# A helical minibinder against a MarR family regulator

The target was a DNA-binding MarR family transcriptional regulator from Humitalea rosea, possibly a single domain of the protein.

Target sequence: MQAPTLSSADAPALSRLLLLVSLAAKPFARVHEHRWGISLPEWRVLLSVRDQPGISGSELAQELGLDKMAISRAVRVLERGGYLSRKTAPGDIRRQALRLTVQGEELCAAMSPHDRALDMHLLRDLAPSEAEQFMQMLDRLVAAARSQRGQRSPSEP

The starting binder had 66 residues and met the target with two helices.

Starting sequence: SEEELQDFKEYLKMVEDLRKMLIKKEKEAKENGDSEGYQKELKDLRKMIEVVIKETKEIIEEVENQ

The site spanned two largely helical stretches of the target, Lys26 to Arg35 and Pro113 to Arg124, which mixed basic side chains with nonpolar ones. Residues in or immediately beside these ranges are the target's; all others named, including every edited residue, are the binder's.

Every structure and binding outcome here was computed, and none was measured. Each step edited the best design so far, called the reference, and was compared with it.

## Step 1

The Glu4→Lys, Met14→Asn and Leu45→Phe edits seemed to do nothing for predicted binding, and the reference stood. Asn14 gave up methionine's packing on the target's Leu118 but hydrogen-bonded to His121. Phe45 lay against Arg116 and Met120, which leucine had only grazed, and position 4 moved from His34 to Arg30. Gains and losses may have cancelled.

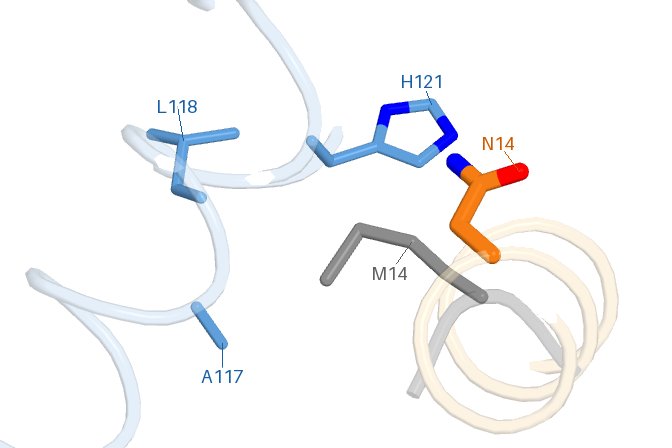
Met14→Asn beside the target's Ala117, Leu118 and His121, with the old side chain gray, the new one orange and target residues blue. Only one of the repeated predictions is pictured each time, with dashes for its possible hydrogen bonds; some don't hold up in repeat predictions, and the text doesn't count them.

## Step 2

For Glu3→Leu, Tyr11→Phe and Val52→Ile, the prediction was weaker binding. Lacking a hydroxyl, Phe11 lost the hydrogen bond to the target's His114, though it packed there and on Pro27, Phe28 and Val31. Ile52 kept valine's partners, and Leu3 made no lasting contact. Glu55 also lost its bond to His114, so leaving that histidine unpaired may have been costly.

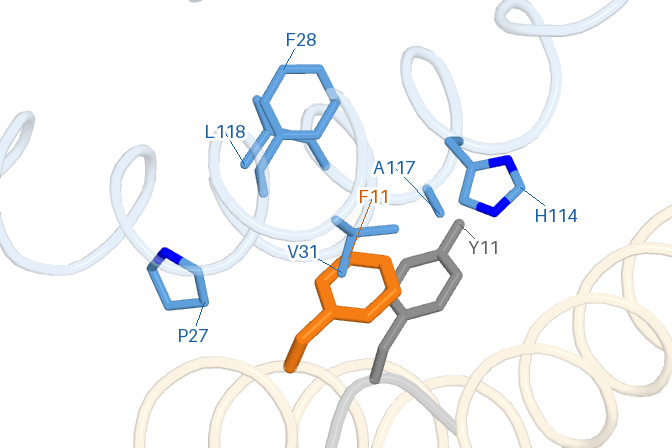
Tyr11→Phe among the target's Pro27, Phe28, Val31, His114 and Leu118.

## Step 3

Under Phe8→Leu, Leu18→Tyr and Val52→Gly, the modelled interface became weaker. The binder shifted, with Tyr18 reaching the target's Pro113 and Arg116 but leaving His121. Leu8 lost the contact with His34, and Gly52 had no side chain to cover Pro113 and His114. Added bulk beside a new gap probably unsettled the fit.

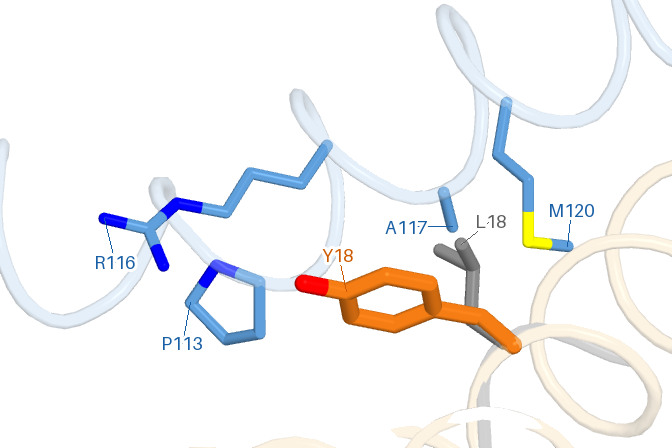
Leu18→Tyr near the target's Pro113, Arg116, Ala117 and Met120, with the old binder superposed on the new pose.

## Step 4

The Met14→Tyr and Val52→Gly pair seemed to hurt predicted binding severely. No reliable pose emerged, so the new contacts were unknown. A rigid ring may have fitted poorly where methionine met the target's Leu118 and His121, while glycine removed packing and tends to destabilize helices.

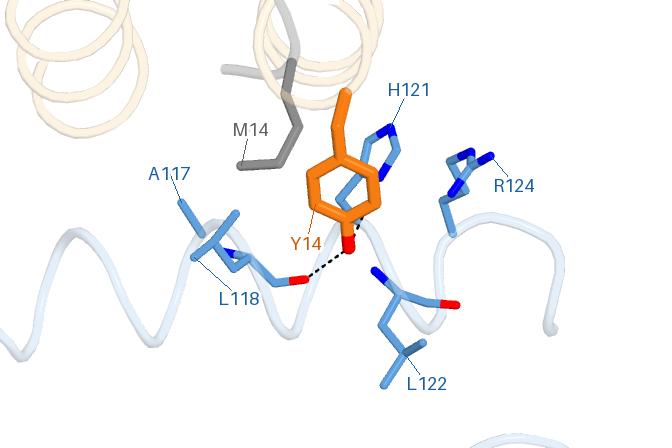
Met14→Tyr with the target's Ala117, Leu118, His121, Leu122 and Arg124.

## Step 5

With Tyr11→Asn, Met14→Ile and Leu45→Asp, predicted binding went up, and this design became the reference. Asn11 traded tyrosine's contacts with Val31, Leu118 and His114 for a hydrogen bond to the backbone of the target's Pro27. Ile14 stayed on His121, and Asp45 turned a glancing contact with Arg116 into a salt bridge. Asp7 also paired with Lys26, and Glu58 with Arg35. Better polar complementarity was a plausible cause, though no edit was isolated.

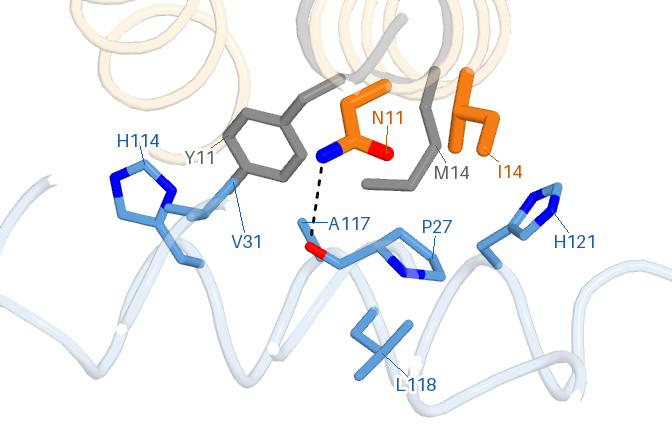
Tyr11→Asn and Met14→Ile near the target's Pro27, Val31, His114, Leu118 and His121.

## Step 6

Under Glu3→Gln, Glu4→Ala and Leu18→Tyr, the computed interface became far weaker. Gln3 remained peripheral, and Ala4 lost touch with the target's Arg30. Tyr18 again left His121 as the binder shifted, and the Asp7 bridge to Lys26 broke. The ring may have been too large, although two acids near a basic patch had also gone.

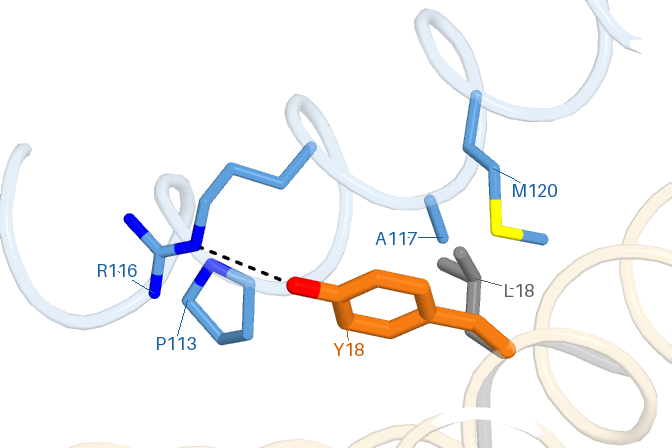
Leu18→Tyr by the target's Pro113, Arg116, Ala117 and Met120, with the old binder overlaid on the new pose.

## Step 7

The Ile14→Lys and Ile59→Leu edits seemed to hurt predicted binding. Lys14 still rested on the target's His121 but brought positive charge to an already basic site. Leu59 only brushed His34 and Arg35, where isoleucine had packed, suggesting that branching mattered. The salt bridges from Asp7 to Lys26 and Glu58 to Arg35 disappeared.

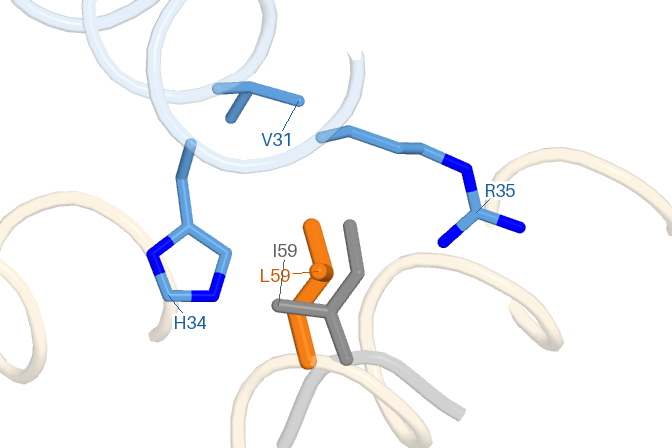
Ile59→Leu beside the target's Val31, His34 and Arg35.

## Step 8

For Glu4→Asp, Phe8→Val and Glu55→Gln, predicted binding went down. Asp4 gained a salt bridge to the target's Arg30, but the small Val8 scarcely reached Arg30, Val31 and His34. Neutral Gln55 kept the hydrogen bond to His114 without the bridge to Arg35. These losses apparently outweighed the gain.

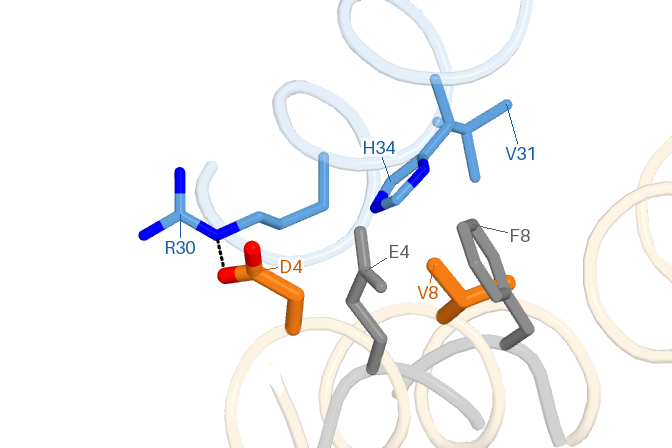
Phe8→Val and Glu4→Asp facing the target's Arg30, Val31 and His34.

## Step 9

Under Leu18→Phe and Val63→Ile, the modelled interface became much weaker. Like tyrosine, Phe18 reached the target's Pro113 and Arg116 at the expense of His121. Ile49 came off Met120, Glu58 lost Arg35, and Ile63 lost valine's faint contact with His34. The recurring pattern pointed to ring bulk at position 18 rather than tyrosine's hydroxyl.

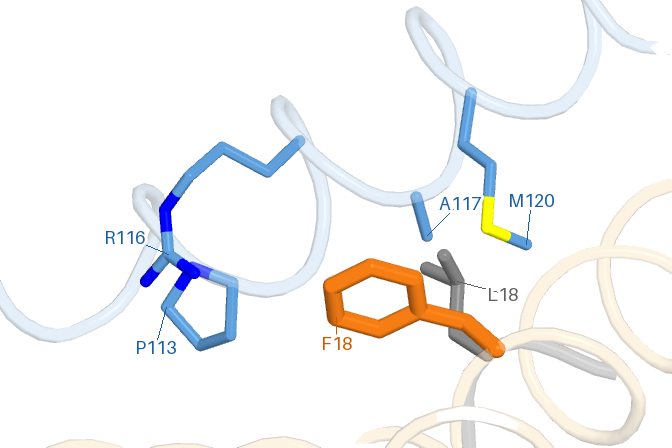
Leu18→Phe near the target's Pro113, Arg116, Ala117 and Met120, with the old binder aligned to the new pose.

## Step 10

The Asp7→Asn and Ile49→Val edits seemed to make little difference to predicted binding, and neither was kept. Asn7 replaced salt bridges to the target's Lys26 and Arg30 with a hydrogen bond to Arg30. The shorter Val49 held Met120 but lost Ala117. Charge at position 7 therefore appeared dispensable when a polar link remained.

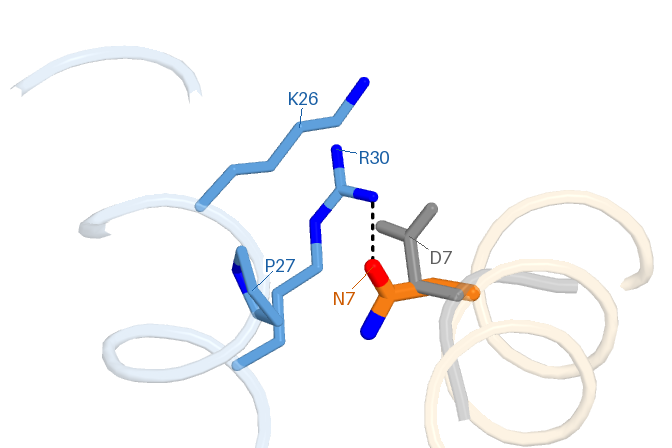
Asp7→Asn with the target's Lys26, Pro27 and Arg30.

## Step 11

With Ile14→Met, Val15→Leu and Glu55→Asp, predicted binding was about flat, leaving the reference unchanged. Met14 stayed on the target's His121, and Leu15, like valine, only skimmed Ala117. Asp55 preserved both the salt bridge to Arg35 and the hydrogen bond to His114, suggesting that the carboxylate mattered more than side-chain length.

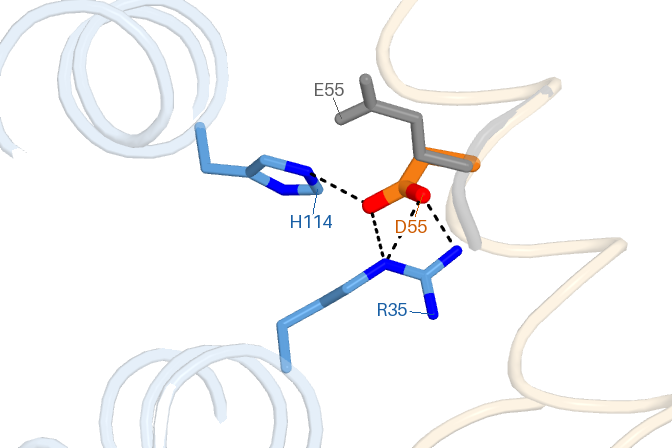
Glu55→Asp with the target's Arg35 and His114.

## Step 12

Under Asp7→Ser, Ile59→Leu and Val63→Asp, the computed interface became weaker. Ser7 touched the target's Arg30 but, unlike aspartate or asparagine, made no polar link. Leu59 moved from His34 and Arg35 to Val31, and Asp63 found no stable partner. As with the earlier Leu59 design, Glu58 lost Arg35, hinting that leucine disturbed this corner.

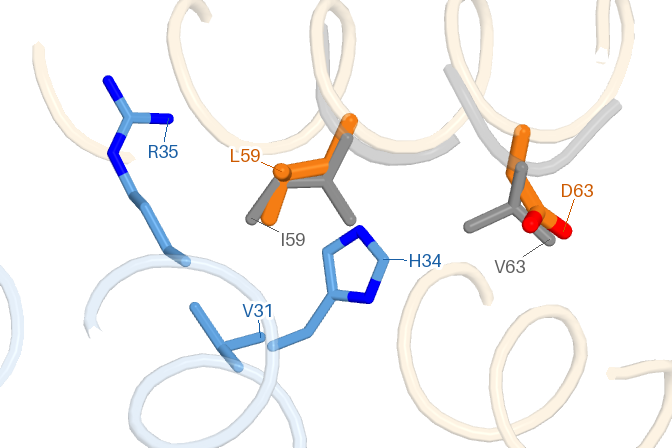
Ile59→Leu and Val63→Asp near the target's Val31, His34 and Arg35.

## Step 13

The Glu55→Leu and Ile59→Asp pair seemed to hurt predicted binding greatly. Leu55 met the target's Arg35 through packing and a backbone hydrogen bond, but lost the salt bridge and the bond to His114. Asp59 bridged to Arg35 instead of packing on it. Relocating the acid apparently could not replace one that served both partners.

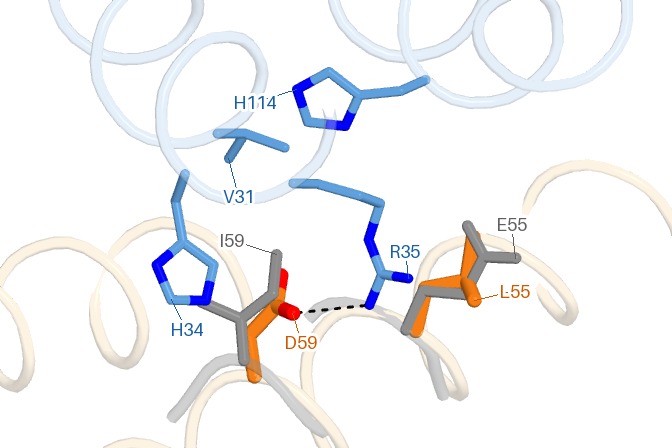
Ile59→Asp and Glu55→Leu among the target's Val31, His34, Arg35 and His114.

## Step 14

For Glu55→Lys and Thr56→Gln, predicted binding fell sharply. The model could not place the binder with confidence. Lysine would put positive charge where glutamate had paired with the target's Arg35, making repulsion a likely factor, though the longer Gln56 near His114 could also have contributed.

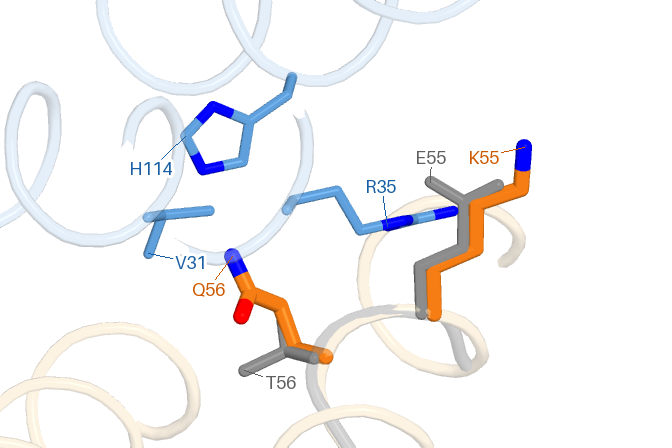
Glu55→Lys and Thr56→Gln with the target's Val31, Arg35 and His114.

## Step 15

Under Glu3→Asp, Glu55→Met and Glu58→Arg, the modelled interface became far weaker. Met55 spread over the target's Val31, Arg35, Trp36 and His114 without polar bonds, while Asp3 and Arg58 made no persistent contact. Arg35 thus lost its acidic partners at 55 and 58, for which broader nonpolar contact seemed a poor substitute.

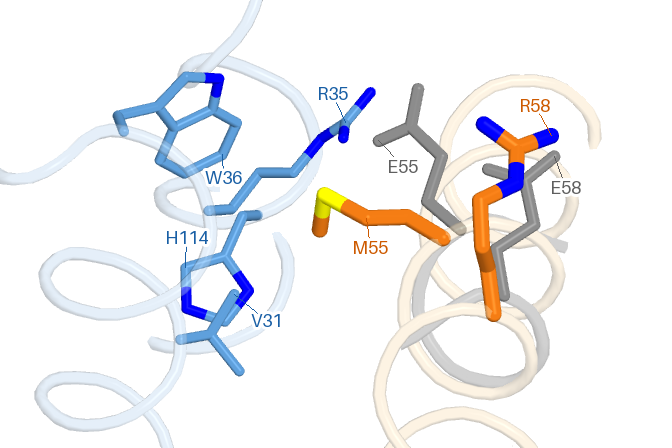
Glu55→Met and Glu58→Arg near the target's Val31, Arg35, Trp36 and His114.

## Step 16

The Phe8→Leu and Thr56→Val edits seemed to help predicted binding, and both entered the reference. Leu8 kept the target's Arg30 and Val31 but released His34, which gained a hydrogen bond from Glu4. Val56 put a methyl in place of a hydroxyl and lightly touched Val31 as well as His114. Glu3 replaced Asp7 as the partner of Lys26. Leu8 had also appeared in the weaker design of step 3, so its effect could not be judged apart from its companions.

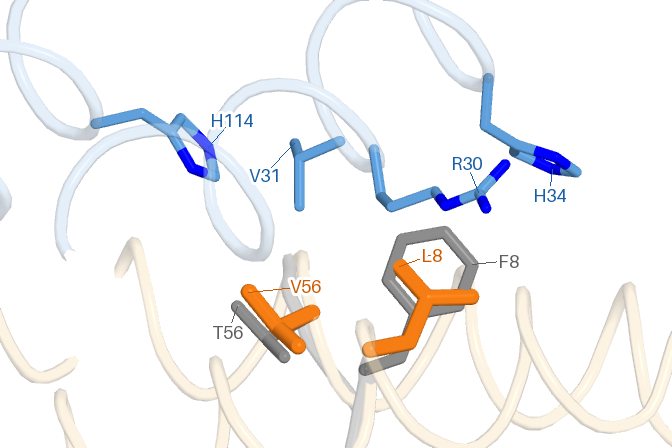
Phe8→Leu and Thr56→Val beside the target's Arg30, Val31, His34 and His114.

## Step 17

With Glu4→Asp, Val15→Thr and Ile59→Val, predicted binding rose, and all three were carried forward. Asp4 added a salt bridge to the target's Arg30 while keeping the bond to His34. Thr15 stayed on Phe28. Val59 left Val31 but held His34 and Arg35, and Glu55 regained packing and a salt bridge with Arg35. Better charge pairing may explain the gain, although Asp4 had not rescued step 8.

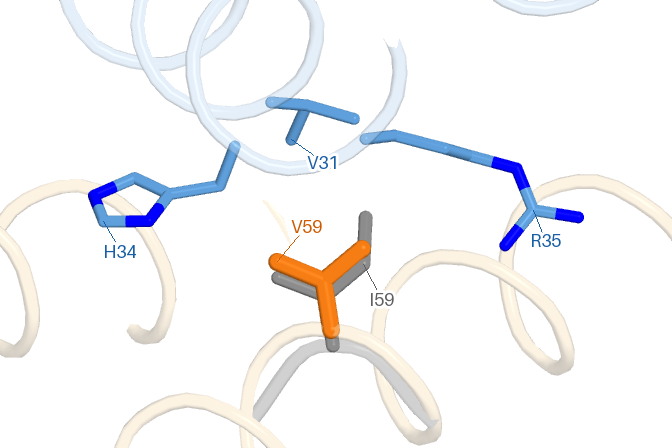
Ile59→Val facing the target's Val31, His34 and Arg35.

## Step 18

Under Leu18→Ile, Glu55→Ala and Val63→Phe, the computed interface became much weaker. Ile18 kept the target's Ala117, Met120 and His121, and Phe63 stayed on His34, though Val59 lost it. Ala55 could neither bridge to Arg35 nor hydrogen-bond to His114, which was the likeliest cause given the other edits tried there.

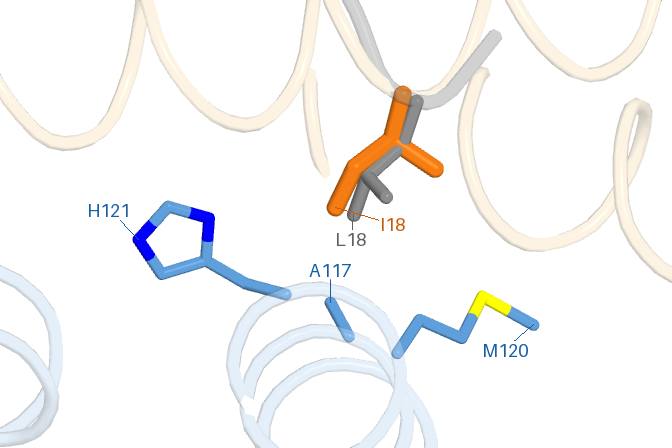
Leu18→Ile with the target's Ala117, Met120 and His121.

## Step 19

The Leu18→Pro, Val52→Ala and Glu58→Leu edits seemed to hurt predicted binding severely, leaving no dependable pose. Proline probably disrupted the first helix, alanine offered less surface to the target's Pro113 and His114, and leucine could not form a salt bridge with Arg35.

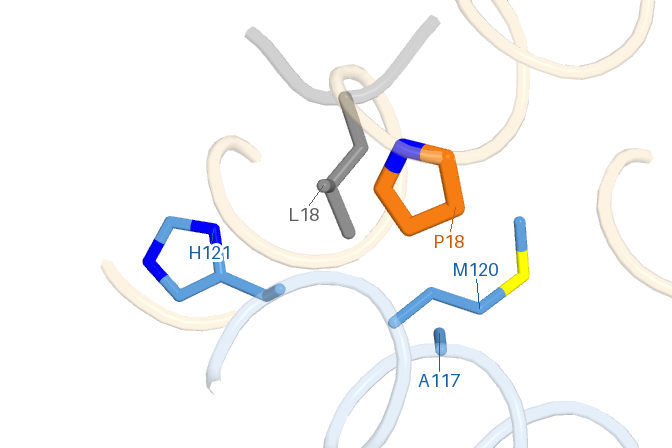
Leu18→Pro near the target's Ala117, Met120 and His121.

## What the predictions favored

The best design was that of step 17, which also carried the edits of steps 5 and 16. Its predicted binding was far better than the starting design's, and its interface was modelled with confidence.

Final sequence: SEEDLQDLKENLKITEDLRKMLIKKEKEAKENGDSEGYQKELKDDRKMIEVVIKEVKEVIEEVENQ

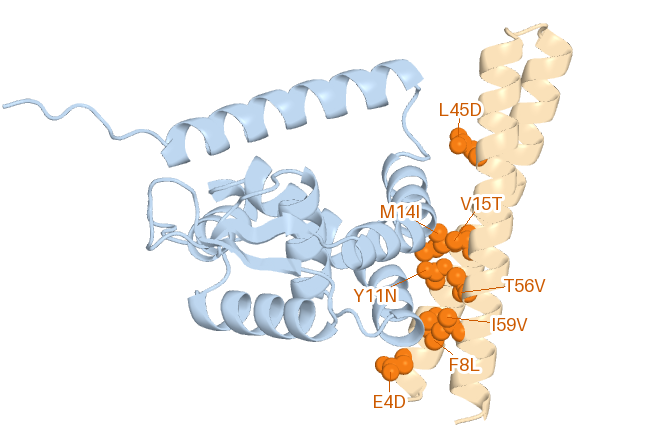
The final complex, with the target pale blue, the binder pale orange and side chains that differ from the start as orange spheres.

The predictions favored a compact nonpolar center bordered by acids, although edits always came in groups, so single-position preferences remained inferences. In the center, the binder's Leu18 lay on the target's Ala117, Met120 and His121, and Val52 on Pro113 and His114, supported by Ile14, Met48 and Ile49. Every design that replaced Leu18 or Val52 fared worse.

The clearest polar preference was an acid at 55, glutamate or aspartate, serving the target's Arg35 and His114. Glu58 also paired with Arg35, Asp45 with Arg116, Asp4 and Asp7 with Arg30, and Glu3 with Lys26, though asparagine was tolerated at 7. The favored design also had a small amide at 11 for the Pro27 backbone, leucine at 8 against Arg30 and Val31, and a β-branched nonpolar residue at 59 against His34 and Arg35.

The predictions argued against rings or proline at 18, glycine or alanine at 52, tyrosine or lysine at 14, leucine at 59, and removing or reversing the negative charge that faced the target's Arg35.